# Design review: a nanobody against a DUF4258 protein

The target is a DUF4258 domain-containing protein from Hyphomicrobiales.

Target sequence: MSNIIPMKAPQPKKLSRQEFKNHVLKLLETGQVKVTAHLRRDHPERAISFRQIEMCLEKGTVQTDPFLNAYGNWQGEIYRHMAGQELIVVAALEWEEQVIVITAFEP

Its site includes a strand at V33–V35, loop residues such as G31, R40 and S49, and helical surfaces around L28, P44–E45 and F50–E54. The binder is a 112-residue nanobody, numbered sequentially rather than by an antibody scheme.

Starting sequence: EVQLVESGGGLVQAGGSLRLSCVASGITSRLRYMAWYRQPPGNERDWVATIFGTNTDYADSVKGRFTVSRDNAKNTLYLQMNSLEPEDTATYYCWDDYNQIWGQGTLVTVSS

Co-folded model of the target and the binder:
């Protein structure tokens, strides 16, 4: 159906919560996820697991409006509450290239 | 029971190369965060390299010398170590974050 193969889709100037989540899900589905250096864990068995981070990205809710961060990437917070545990994952989109997991924490 | 089995360690002269393997059991996923750590004698375990999704990352001390990769058909994580230095001497451990388990470790000794 598409007669054009775009070299790169332009980053939009506005992005809704649902659009942010949809782009996160698309990139997560193909494994296009990067973690920042500060998520390196010296004691990974004691930290929030990347499986918990993945589940939050996949099944959590964007509860605040995304915004363009200082690097020009759309940034949002994805929240998940499960079994008395709350998790927030702070993520940014390198537009149509990857999700950057900036940090994760229990509020 | 999920297990990780490292191999490929040994004694090597400085400047040499080794390839470590970590055979994992269980279902393979491209989102299975796996990592290499190392514990130098008498020191704490340090992070070395990570593979997660399509991305890899490395500690500054090994960048350009070490390469992490994964063969999903063999359910095996690799660490190619080139230009080895005596400071690389350590027990190397595989970490599988999906299953929250460590391997048993494989010793690498780099002689000067």
């Amino acid at each position: 159906m598409s007669n054009i193969i775009p070299m790169k889709a332009p980053q939009p100037k506005k992005l809704s919560r649902q659009e942010f989540k949809n782009h996160v899900l698309k990139l997560l589905e193909t494994g296009q996820v990067k973690v920042t250096a500060h998520l390196r864990r010296d004691h990974p068995e004691r930290a929030i697991s990347f499986r918990q981070i993945e589940m939050c990205l996949e099944k959590g809710t964007v509860q605040t409006d995304p915004f363009l961060n200082a690097y020009g990437n759309w940034q949002g917070e994805i929240y998940r509450h499960m079994a008395g545990q709350e998790l927030i994952v702070v993520a940014a989109l390198e537009w149509e290239e990857q999700v950057i997991v900036i940090t994760a924490f229990e509020p | 029971e999920v297990q990780l089995v490292e191999s490929g360690g040994g004694l090597v002269q400085a400047g040499g190369s080794l390839r470590l393997s970590c055979v994992a059991s269980g279902i393979t996923s491209r989102l299975r965060y796996m990592a290499w750590y190392r514990q130098p004698p008498g020191n704490e375990r340090d992070w070395v390299a990570t593979i997660f999704g399509t991305n890899t990352d490395y500690a500054d001390s090994v960048k350009g010398r070490f390469t992490v990769s994964r063969d999903n058909a063999k359910n095996t994580l690799y660490l190619q170590m080139n230009s080895l230095e005596p400071e690389d001497t350590a027990t190397y451990y595989c970490w599988d974050d999906y299953n929250q388990i460590w391997g048993q470790g494989t010793l690498v000794t780099v002689s000067s």

Each round mutates the parent sequence, meaning the best design so far. All structures and effects on binding are computational judgments of a predicted interface, not measurements.

## CDR3 and CDR2 across the site

Round 1 tests Y98I in CDR3. Carrying it, the binder forms a weaker predicted interaction than the parent sequence does. The tyrosine rests against target R51, whereas the shorter isoleucine finds no lasting partner. Binder W102 also loses its hydrogen bond to target E45.

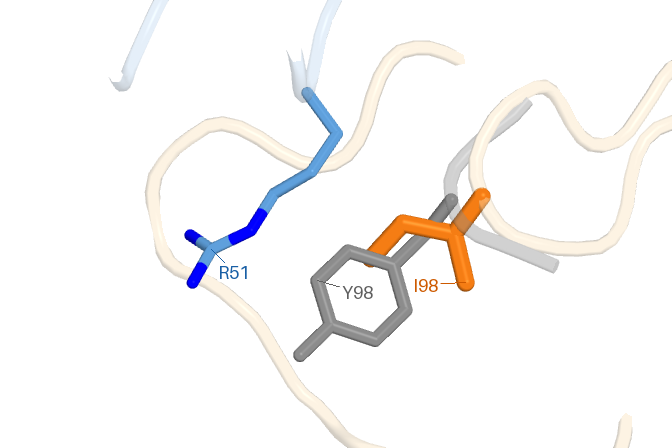
Y98I beside target R51, with the old side chain in gray, the new one in orange and the target in blue. Dashes in these pictures mark polar contacts in a single prediction; the text follows the consensus of the predictions, so the two can differ.

In round 2, F52L in CDR2 seems to enhance modelled affinity and is carried forward. Leucine meets the same hydrophobic patch as phenylalanine, target V33, V35 and F50, while binder D97 stops packing against target F50. The smaller side chain may fit more easily, but the contacts do not explain the gain.

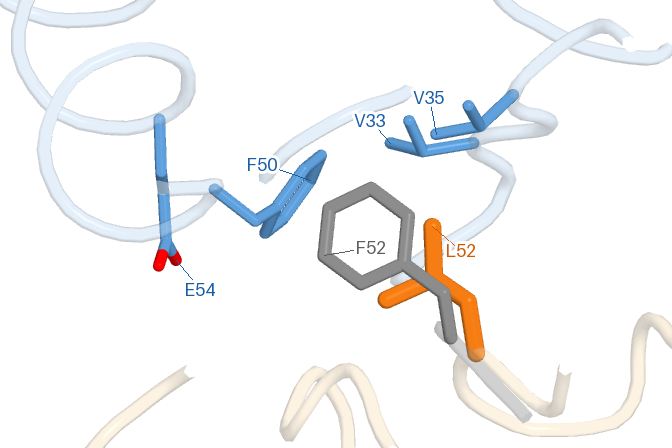
F52L with target V33, V35, F50 and E54.

Round 3 brings G53N in CDR2, and its computed effect on binding is about neutral. Glycine has no stable contact, while asparagine hydrogen-bonds to the backbone of target G31, and binder R30 gains salt bridges to target E54 and E58. The cost of desolvating these polar groups may cancel their benefit. Glycine stays.

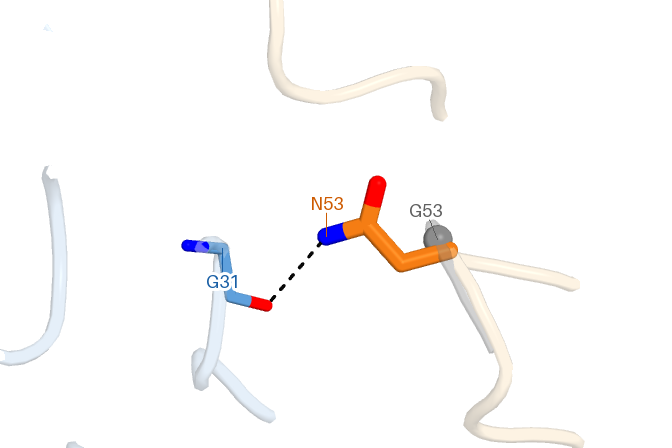
G53N beside target G31.

## The aromatic face and CDR1

Round 4 combines Y33N+D57N, in CDR1 and CDR2. The predicted interaction is far weaker than that of the parent sequence, and the binder cannot be placed reliably. Binder Y33 lies against target V35 and F50, while D57 has no regular partner. Losing the ring is the likelier cause, though neither mutation is tested alone.

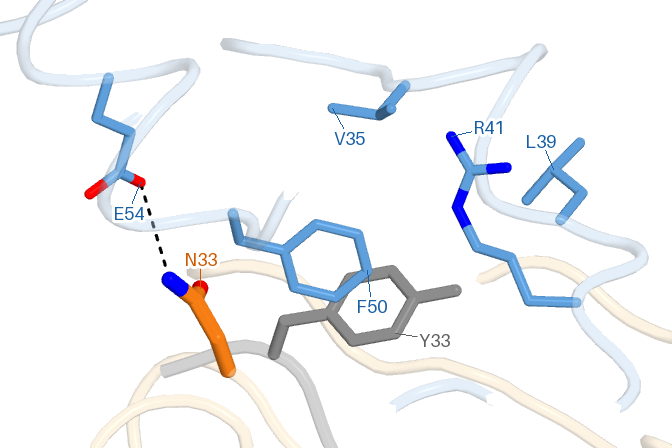
Y33N with target V35, L39, R41, F50 and E54.

In round 5, W95T in CDR3 appears to diminish computed affinity sharply. Tryptophan covers target P44 and E45, and threonine leaves the binding mode uncertain. Proline rings pair well with aromatic faces, which a small polar side chain cannot offer.

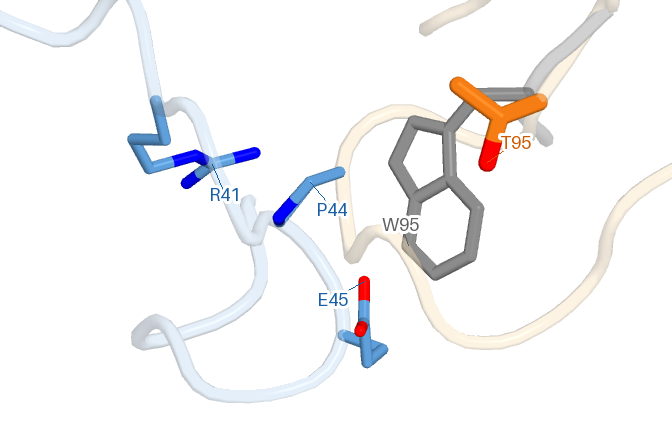
W95T laid onto the parent's pose, near target R41, P44 and E45.

Round 6 tries L31Y in CDR1, with a detrimental predicted effect on binding. Leucine touches target L28, G31 and E54, but tyrosine retains only G31. The larger, more rigid ring probably cannot settle against the helical residues.

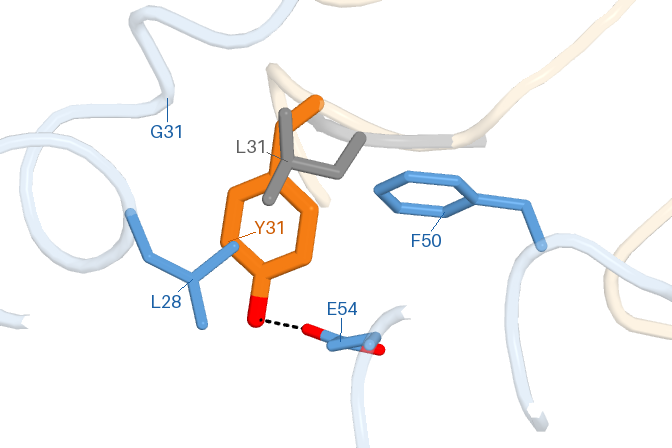
L31Y with target L28, G31, F50 and E54.

## CDR3 along target P44–F50

Round 7 introduces Q100L, and the modelled interaction is far weaker than the parent's. Glutamine only grazes target P44, E45, A47 and S49, while leucine leans on S49. Elsewhere, binder R32 gains a salt bridge to target E54, binder L52 reaches target K34, and binder L31 leaves target G31. A nonpolar tip may suit these polar surroundings poorly, though the size of the loss is unexplained.

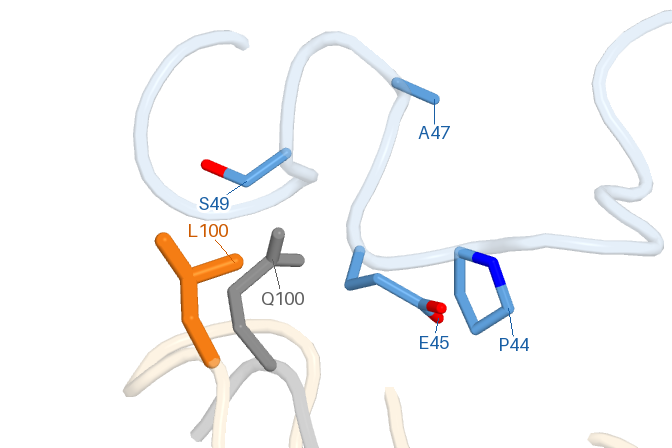
Q100L with target P44, E45, A47 and S49.

In round 8, D97M seems to lower predicted affinity greatly. Aspartate sits against target S49 and hydrogen-bonds to the backbone of target F50. Methionine yields no trustworthy complex, plausibly because it is longer and has no side-chain oxygen to accept that bond.

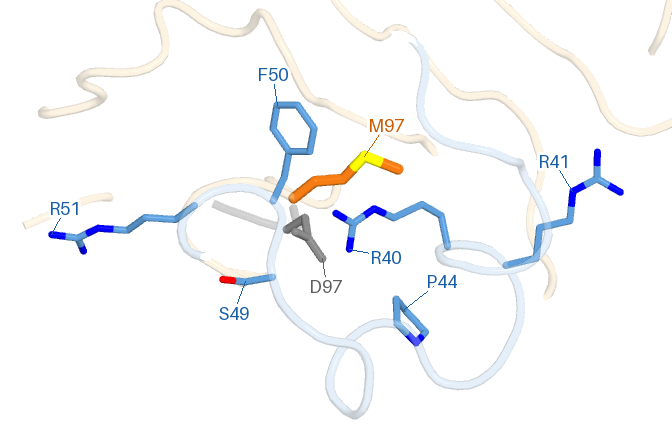
D97M near target P44, S49, F50 and R51.

Round 9 tests Q100R, whose computed effect on binding is favorable. Where glutamine merely brushes the surface, arginine hydrogen-bonds to the backbone of target P44, E45 and A47 and lies along E45 and S49. Binder L31 also gains contact with target F50. Arginine's reach and donor-rich tip appear to suit these carbonyls, which leucine could not satisfy. Q100R joins F52L in the parent sequence.

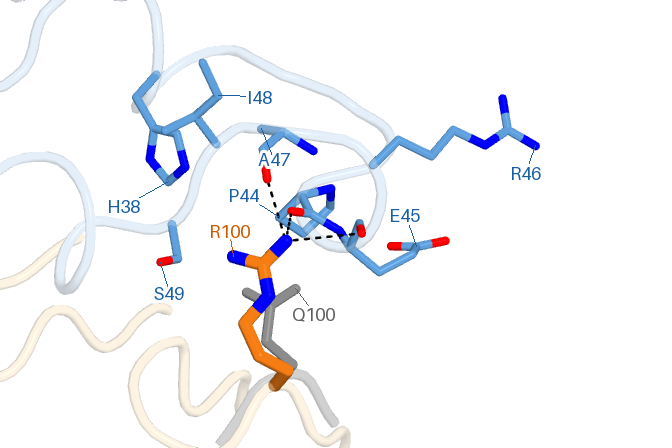
Q100R with target H38 and P44 through S49.

## CDR2 and the base of CDR3

Round 10 places T50F in CDR2, and the predicted interaction roughly matches the parent's. Threonine has no consistent contact, whereas the ring reaches target L39. Binder S29, R30 and Y37 gain contacts with target E54, G31 and R41, respectively. However, binder L31 lets go of target G31, and binder L52 and N55 lose target V33. The trade appears even, and the mutation is not kept.

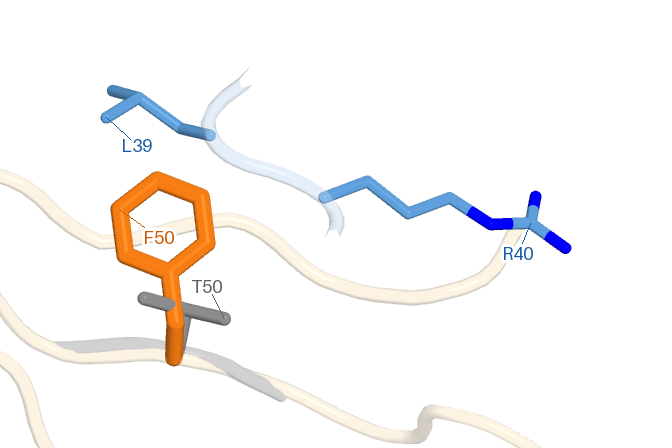
T50F near target L39 and R40, with the parent laid onto the new pose.

In round 11, W95H+D97Q appears to cut modelled affinity severely, and no dependable pose emerges. Histidine shrinks the ring that covers target P44 and E45, while glutamine lengthens and neutralizes the side chain bonded to target F50. Either or both could be responsible.

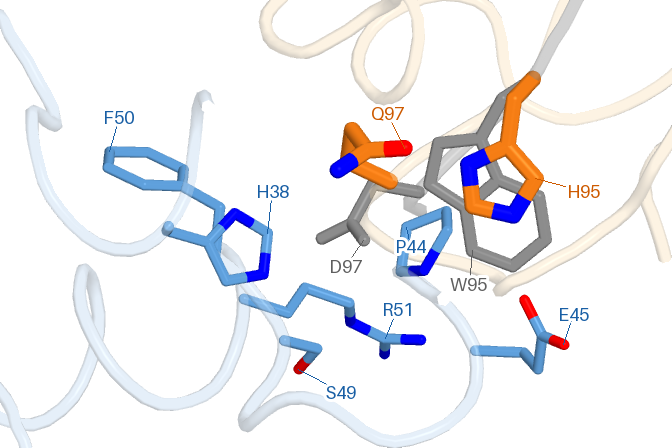
W95H+D97Q laid onto the parent's pose, near target P44, E45, S49 and F50.

Round 12 tries L52N, and the expected effect on binding is detrimental. Asparagine keeps contact with target F50 and hydrogen-bonds to the backbone of target V33, but gives up leucine's packing against V33 and V35. Binder L31 also loses target G31 and F50. A polar bond seems a poor exchange for covering this hydrophobic patch.

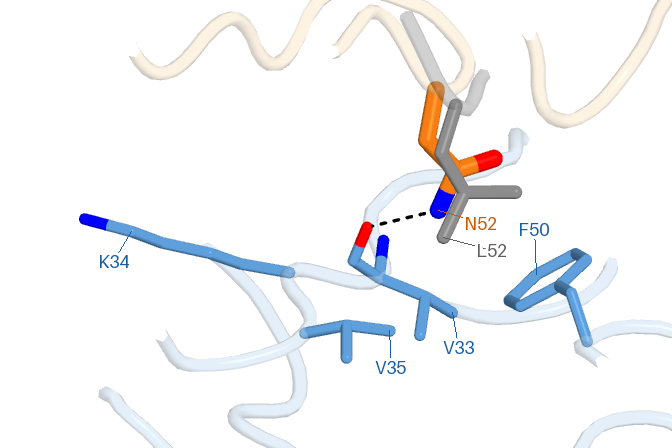
L52N with target V33, K34, V35 and F50.

## The loops around target F50

Round 13 tests D97N. Carrying it, the binder has a far weaker computed interaction than the parent sequence, and its placement is uncertain. Asparagine is nearly the size of aspartate, so bulk alone cannot explain this position's sensitivity. The charged carboxylate probably matters as an acceptor for the backbone NH of target F50.

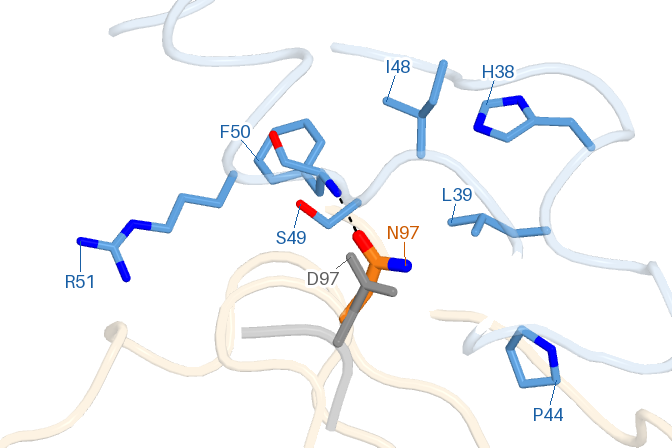
D97N near target H38, S49, F50 and R51.

In round 14, L31I seems to leave predicted affinity essentially intact. Both isomers touch target F50 and E54, with isoleucine exchanging target G31 and V33 for L28. A medium aliphatic side chain apparently serves here in either shape, unlike tyrosine. The parent sequence keeps leucine.

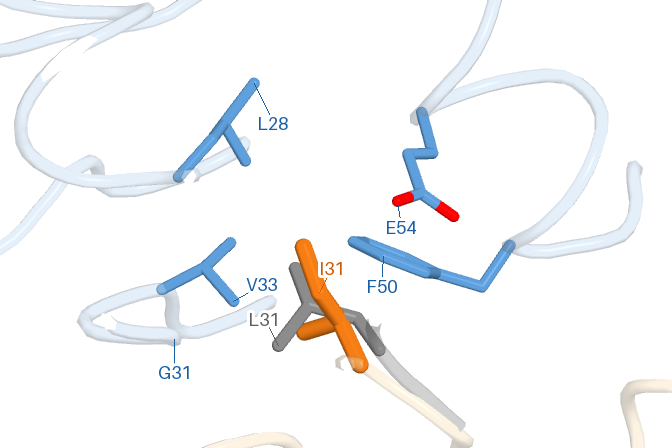
L31I with target L28, G31, V33, F50 and E54.

Round 15 introduces D97L, with a strongly detrimental effect on modelled binding. Leucine branches like aspartate, but its side chain cannot hydrogen-bond to the backbone of target F50. That may be why no reliable arrangement is found.

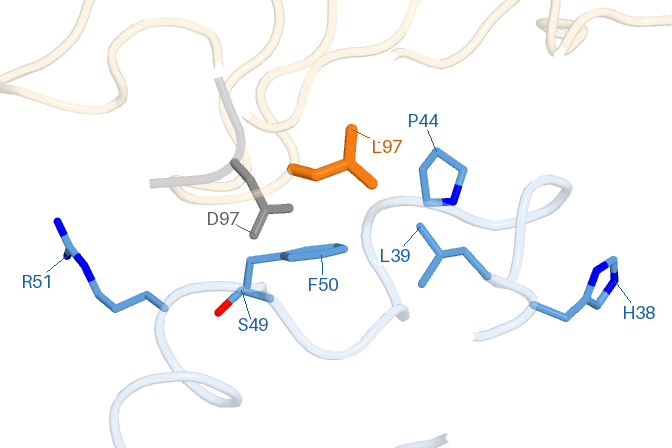
D97L near target P44, S49, F50 and R51.

## CDR3 and CDR2 side chains

Round 16 brings W95I, and the predicted interaction is far weaker than the parent's, with no well-defined docking. Isoleucine is nonpolar yet suffers a large loss, as threonine does. Target P44 and E45 therefore seem to need tryptophan's broad, flat surface more than hydrophobicity alone.

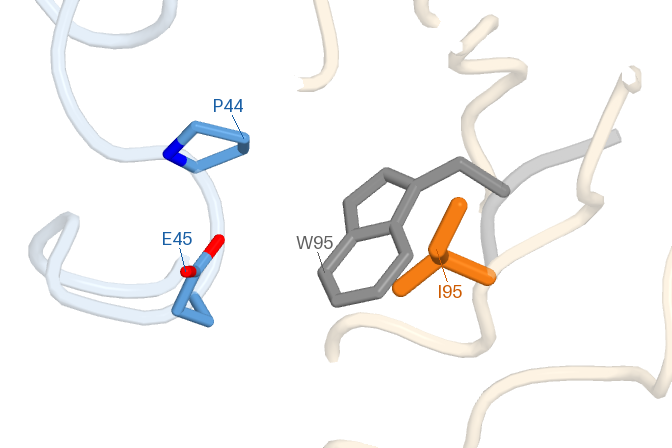
W95I beside target P44 and E45.

In round 17, G53P+D97P seems to diminish computed affinity drastically, leaving the pose unresolved. Binder G53 only skims target G31, but proline there could distort CDR2. Proline at 97 removes the carboxylate that holds the target F50 backbone and may constrain CDR3. The other D97 mutations suggest that this could suffice, although the two effects are not separated.

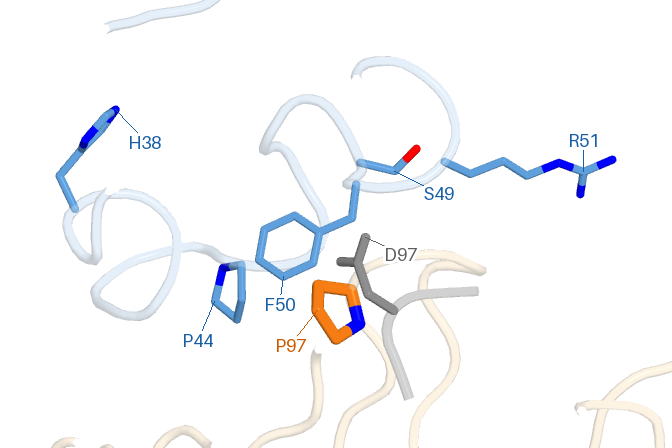
D97P with target H38, P44, S49, F50 and R51.

Round 18 combines T50A+Y98M, and the predicted effect on binding is favorable. Neither threonine nor alanine at binder position 50 holds a contact, and methionine only grazes target R51, where tyrosine rests against it. Binder S29 gains a hydrogen bond to target E54, while binder L31 loses target G31 and F50. These shifts do not clearly explain the gain, and neither mutation can be credited alone. Both are kept.

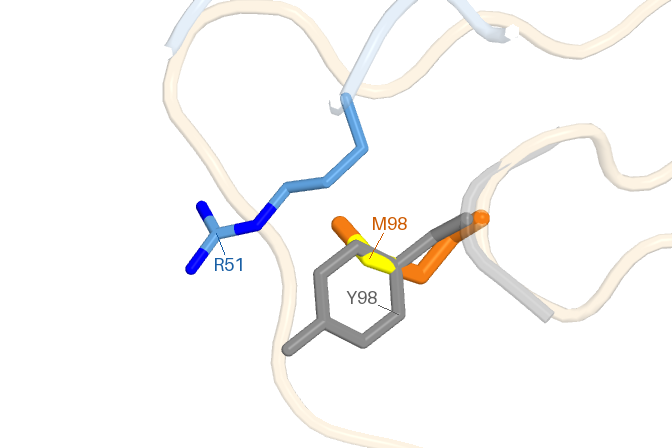
Y98M beside target R51.

## The whole interface

The best design carries T50A+F52L+Y98M+Q100R. It is predicted to bind far better than the starting sequence, with a confidently modelled interface.

Final sequence: EVQLVESGGGLVQAGGSLRLSCVASGITSRLRYMAWYRQPPGNERDWVAAILGTNTDYADSVKGRFTVSRDNAKNTLYLQMNSLEPEDTATYYCWDDMNRIWGQGTLVTVSS

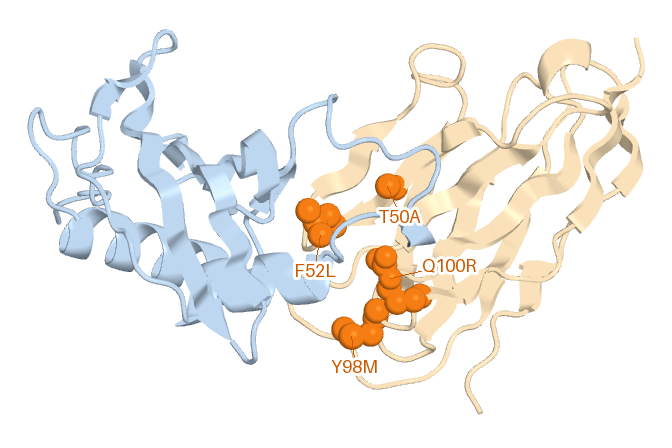
The final complex, with the target in pale blue, the binder in pale orange and the mutated side chains as orange spheres.

The predictions favor a binder anchored through CDR3: tryptophan at 95 over target P44 and E45, aspartate at 97 on the backbone of target F50, and arginine at 100 reaching the carbonyls of target P44, E45 and A47. Around target L28, V33 and F50, they favor leucine at binder position 52, leucine or isoleucine at 31, and probably tyrosine at 33. Alanine at 50 and methionine at 98 are supported only as a pair.

In the final model, binder T54 and N55 hydrogen-bond to the target backbone at G31 and V33, and binder D57 forms a salt bridge with target R40. The framework aromatics Y37, W47 and W102 add contact around target R40–P44. None of these supporting positions is tested alone.

The predictions argue against shrinking binder W95, replacing D97 even with asparagine, or placing leucine at 100, asparagine at 52, tyrosine at 31 or isoleucine at 98. An added contact, as with G53N or T50F, does not by itself improve predicted binding.